The target is the aconitase A/isopropylmalate dehydratase small subunit swivel domain-containing protein from unclassified Theionarchaea.

Target sequence: MKVIEGIALKLKDDIDTDMIIPTFALQLSRNPKTFADYAFYHTIPNFKDIPKKILVAGQNFGCGSSREEAVFALIHAGVKAVLAQSFAPIFKRNAFNNALLCVQIDTSPISENDCLQIDIDKKTIFNETQHKMYTFTLSTAEKTLFLQGGLLNLLKTRLK

Starting minibinder sequence: MRITILEEEFQLFDDEDEPQTFKVRKTVDEDGKIIGEEYEIEMSLEIFRNFASELLDFLENELEGVEYSVEEDEEEGIIRVTIRRNN

This is the structural model for those sequences.
């Protein structure tokens, strides 16, 4: 059984990849671990230090250019999952290819600071704060990619 | 000798503009031993660029008995990596 726990950080619509990882940060270092220091640099001060590791967003999370560095910034900042009304398709692919869980769900009932439990096997989210349960879909391929640690790790495991 | 083919396909995104699939075909002898493997990965060029360097380095340096090819389907905008191993 795979359960992910965390506190909700509520975000808005149209969180683009430049908001997640600004272009200047990509020019400073190619080391993905450093991207966490610049995650949401212009909009959420000290993002990596905020103990709210389940992002809860609106429409079009990850829009803009298709940059895997945005995914790395979130991962290395300790983000455990992103819940959103919708995702840019390329961002969602980059996320699952790198084992960042993305769940498309109606996020309107979830409030800032809600305590959430995501059950991958049951495909449910329990909001402990509100005592509510939500369901989501996750394809077999998405589940496999997430649990295996991403596309590259899946291939390495299958080929070795 | 009898040979069985086992196939598995993952479709993560079935978007016409940005498809990504992963297919596995295993050839198994009558004793249940895997004697051949073929992997086919399809993705957009944009996604492939994210993984190309690390993937190709892994295929060339960390595995033995593996052949691979990379081809572009320009009409579909898809990169297809085929990986074969005979055991």

All structures and binding changes described here are computational predictions, not experimental observations.

Problem: With the starting binder as the reference, what do F13P and Q20E do to predicted binding?

Solution: They weaken it. In the reference, binder loop residue F13 rests against target K92 and R93, while Q20, also in a loop, hydrogen-bonds to target N97. The new design has no reliable pose. Proline removes the ring and constrains the backbone, and glutamate loses the amide's hydrogen-bond donor, so either could be responsible.

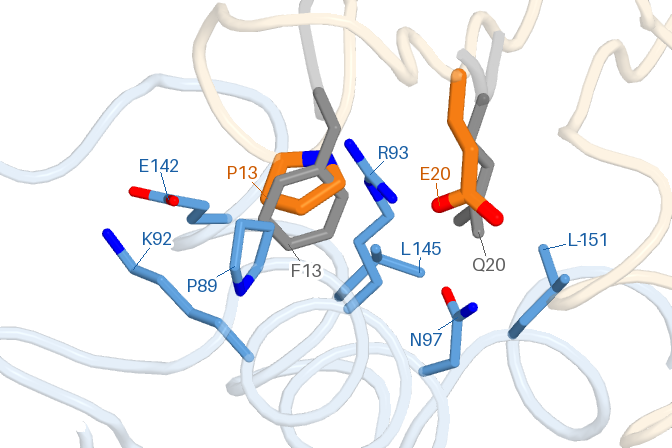
F13P and Q20E near target K92, R93 and N97, with old side chains gray, new ones orange and target residues blue. Dashes in these pictures mark polar contacts in a single prediction; a bond that most other predictions lack is treated as absent in the text.

Problem: Would the design with E18W and I47H be expected to bind more weakly than the reference, or more strongly?

Solution: Much more weakly, most likely. Binder loop residue E18 touches target I90 and holds target R93 through a salt bridge and a backbone hydrogen bond. I47, in the binder's first helix, also leans on R93. The variant cannot be placed confidently, perhaps because that arginine loses both a complementary charge and a nonpolar neighbor.

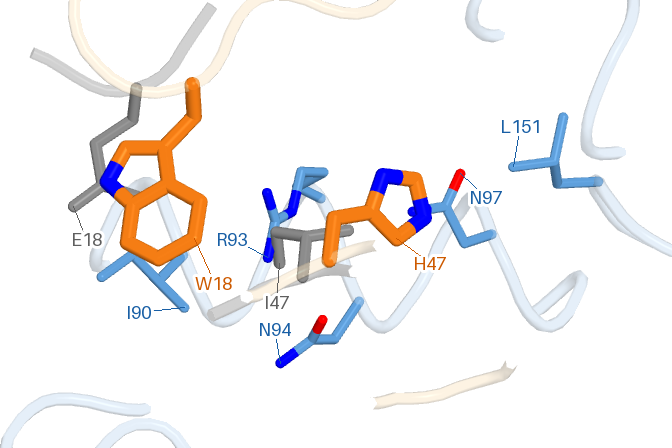
E18W and I47H beside target I90, R93 and N94.

Problem: True or false: the E54I design is predicted to bind less tightly than the reference.

Solution: True, far less tightly. E54, in the binder's first helix, lies against target L152. Isoleucine might seem a natural partner for leucine, yet no convincing complex emerges. The old contact does not explain the loss.

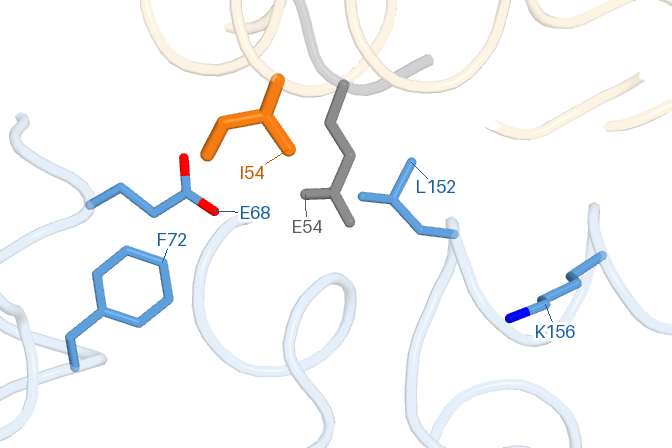
E54I with target E68, F72, L152 and K156.

Problem: What happens to modelled binding if we go with Y39R?

Solution: It gets weaker. On the binder's third strand, Y39 packs against target R158 and L159 and hydrogen-bonds to the R158 backbone. The variant's pose is uncertain, but trading an aromatic ring for a positive charge beside R158 plausibly costs packing and adds repulsion.

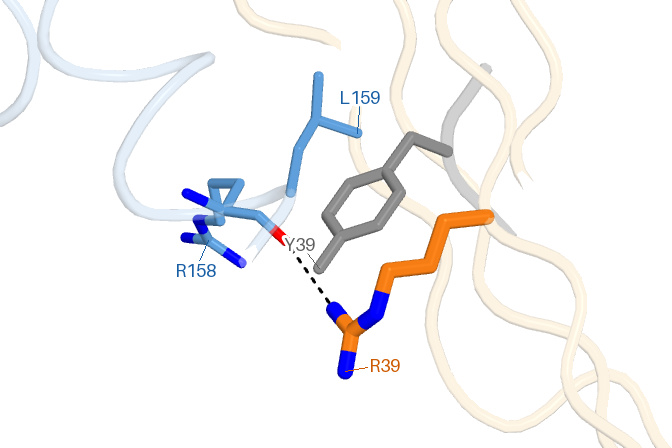
Y39R next to target R158 and L159.

Problem: Weaker or stronger in the prediction: the binder with F58W and R85L?

Solution: Much weaker. F58, in the binder's first helix, sits against target K156, L159 and K160. R85, on its fifth strand, touches target L159 and hydrogen-bonds to its backbone. The new design finds no dependable fit. Tryptophan may be too bulky, and leucine's side chain cannot make that bond, but the effects cannot be separated.

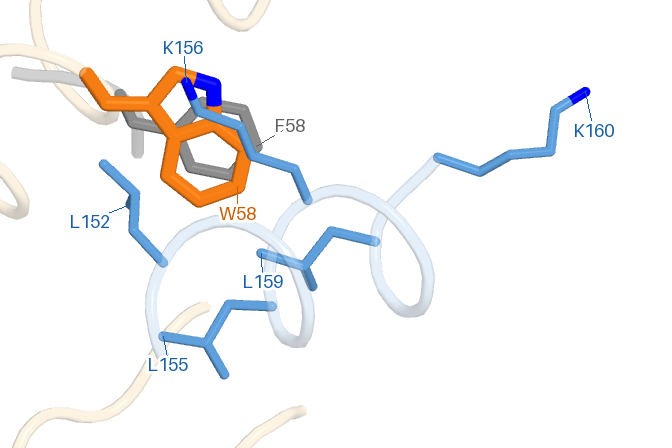
F58W among target K156, L159 and K160.

Problem: Is predicted binding diminished in the F58D design?

Solution: Yes, greatly, and no clear binding position remains. Aspartate could in principle pair with target K156 or K160. The result suggests that what matters here is the binder's ring covering target L159 and the nonpolar stems of those lysines, which a short, charged side chain cannot do.

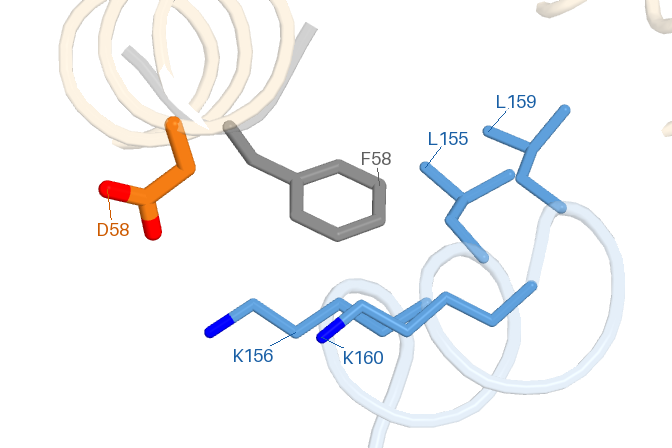
F58D laid onto the reference pose, near target K156, L159 and K160.

Problem: What do F10Y and Q20A do to computed binding?

Solution: They weaken it, leaving the pose unresolved. F10, on the binder's first strand, contacts target A141, L154 and R158, and an added hydroxyl may sit poorly among them. Alanine at binder position 20 also gives up the side-chain hydrogen bond to target N97. Neither change can be singled out.

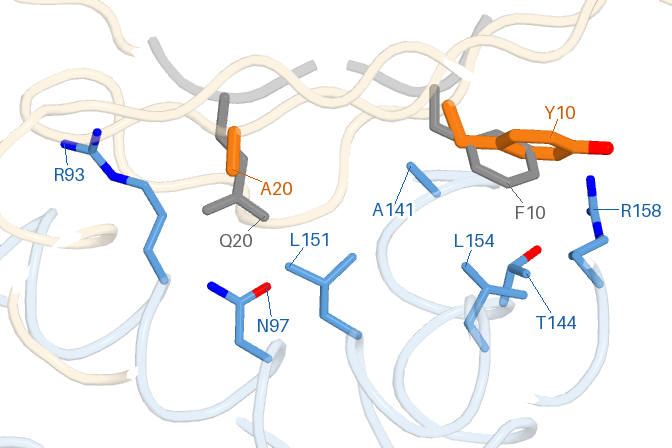
F10Y and Q20A laid onto the reference pose, with target N97, A141, L154 and R158.

Problem: Would the L59W design be predicted to bind more weakly than the reference, or more strongly?

Solution: Far more weakly, most likely. L59, in the binder's first helix, only grazes target L159, and the tryptophan version yields no trustworthy pose. So slight a contact explains little, though the large ring may disturb the binder's own packing.

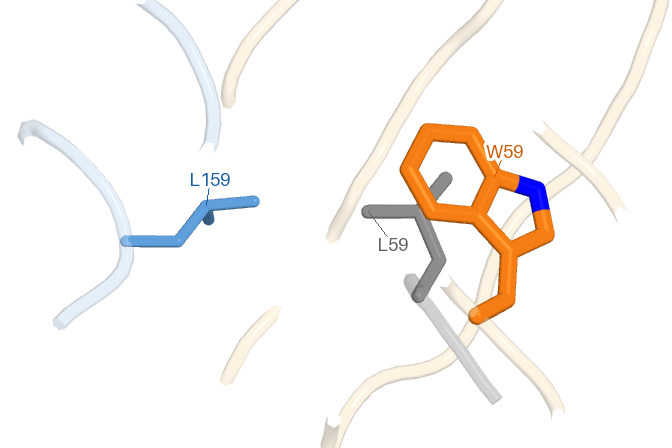
L59W beside target L159.

Problem: True or false: the design with E46I and F58Y is expected to bind less tightly than the reference.

Solution: True, it is, and its placement is uncertain. Both changes lie in the binder's first helix. E46 touches and hydrogen-bonds to target S66, a bond that isoleucine's side chain cannot form. Tyrosine keeps the ring that faces target K156, L159 and K160 but adds a hydroxyl. Either change may contribute.

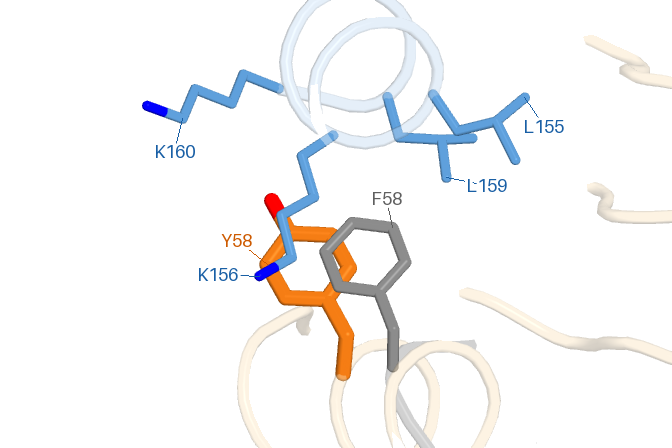
F58Y with target L155, K156, L159 and K160.

Problem: What happens to predicted binding if we go with L63I?

Solution: Nothing really; it is roughly unchanged. Both side chains reach target L159 from a binder loop, and their similar size and nonpolar character probably let them do the same job. The reference keeps L63.

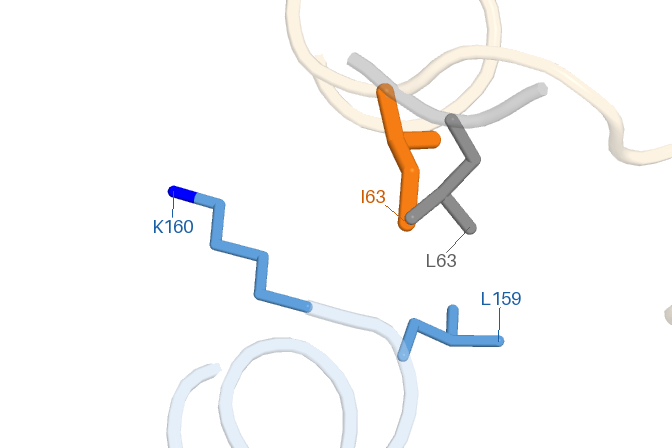
L63I near target L159 and K160.

Problem: Weaker or stronger, as modelled: the binder with E46Y?

Solution: Weaker, with no well-defined complex. A bulky ring replaces the helix glutamate that hydrogen-bonds to target S66. Tyrosine can form hydrogen bonds too, but probably not with the same geometry. The earlier design containing E46I is also consistent with a preference for glutamate.

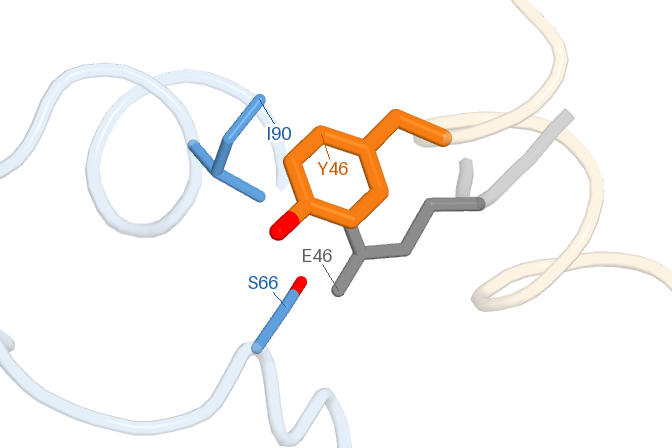
E46Y alongside target S66 and I90.

Problem: Is computed binding diminished in the F10L design?

Solution: No; it is enhanced, and this design becomes the reference. Where F10 packs against target A141, L154 and R158, the smaller leucine only brushes R158. Elsewhere, binder L12 gains contact with target L154, and binder D14 gains a hydrogen bond to target S139. Binder F13 and E46 stop packing against target K92 and S66, respectively. Less bulk on the first strand may let the neighboring loop settle more favorably.

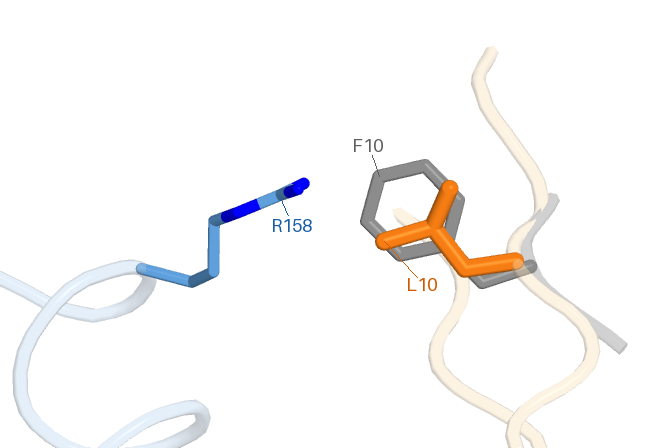
F10L beside target R158, with the old binder laid onto the new pose.

Problem: What does F22W do to predicted binding?

Solution: It weakens it sharply. In the reference, which now carries L10, F22 extends from the binder's second strand onto target L155 and R158. The tryptophan design cannot be positioned reliably, suggesting that this spot fits phenylalanine but has no room for a larger ring system.

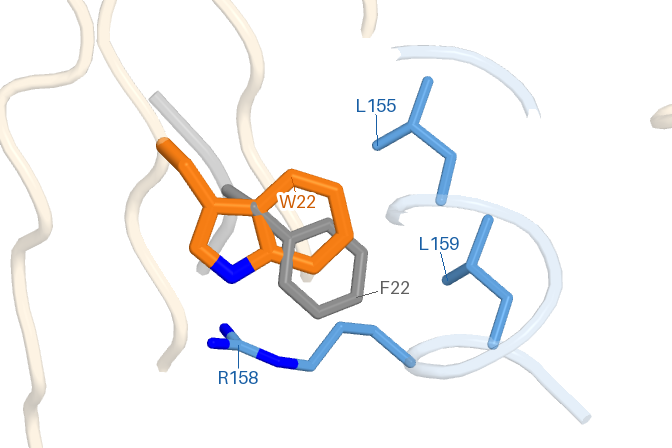
F22W with target L155, R158 and L159.

Problem: Would the design with F13Y and F51I be expected to bind more weakly than the reference, or more strongly?

Solution: Much more strongly, most likely, and both changes join F10L in the reference. In the binder's loop, Y13 rests on target R93 as F13 does. In its first helix, I51 keeps F51's contacts with target L151 and L152 but drops the one with N97. Isoleucine may fit the leucines more neatly, and tyrosine's hydroxyl may suit the polar surroundings of R93. The contacts do not explain the size of the gain, and neither change is tested alone.

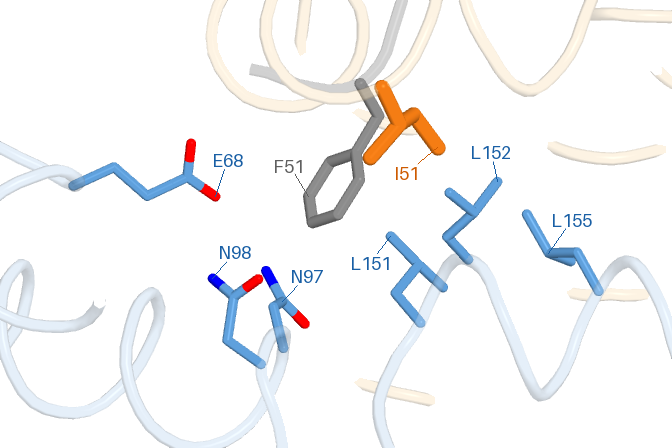
F51I near target N97, L151 and L152.

Problem: True or false: the design with I51W and F58Q is predicted to bind less tightly than the reference.

Solution: True, much less tightly, and no credible pose is found. Both changes alter the binder's first helix. Tryptophan may crowd target L151 and L152, where I51 fits. Glutamine removes the ring that covers target K156, L159 and K160, echoing F58D. Their separate shares are unknown, and neither is kept.

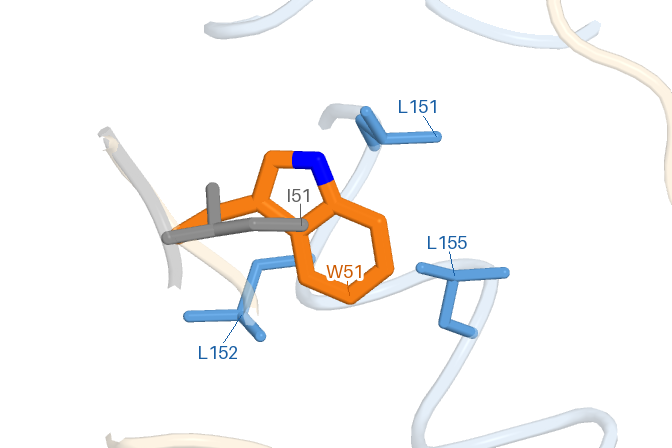
I51W laid onto the reference pose, with target L151, L152 and L155.

The best design overall carries F10L, F13Y and F51I. It has a confidently modelled interface and is predicted to bind far better than the starting binder.

Final sequence: MRITILEEELQLYDDEDEPQTFKVRKTVDEDGKIIGEEYEIEMSLEIFRNIASELLDFLENELEGVEYSVEEDEEEGIIRVTIRRNN

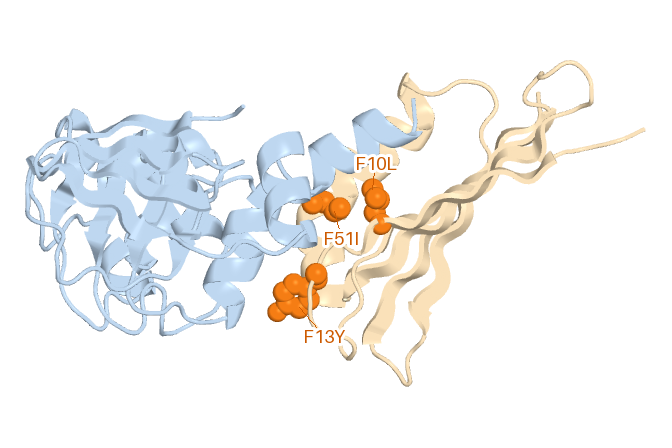
The final complex, with the target pale blue, the binder pale orange and the F10L, F13Y and F51I side chains as orange spheres.

The predictions favor a binder that covers target L151, L152, L155 and L159 with closely fitting, largely nonpolar side chains: aromatic F22, Y39 and F58, and aliphatic I41, I51, L63 and I83, with isoleucine also tolerated at 63. They prefer leucine to phenylalanine at binder position 10, with nearby L12 reaching target L145 and L154.

Around that patch, the favored design pairs binder E8 and E18 with target R158 and R93, respectively, in salt bridges. Hydrogen bonds link binder D14 to target S139, Q20 to target R93 and N97, E46 to target S66, and N50 to target E68, although D14 also lies near the like charge of target E142. Binder Y13 and I47 lean on target R93, and binder E54 is best retained beside target L152.

On the binder, the predictions argue against tryptophan at 22 or 59, aspartate at 58, arginine at 39, tyrosine at 46 and isoleucine at 54. Tryptophan at 18, 51 or 58 and replacements for Q20 are also suspect, though they appear only alongside other changes.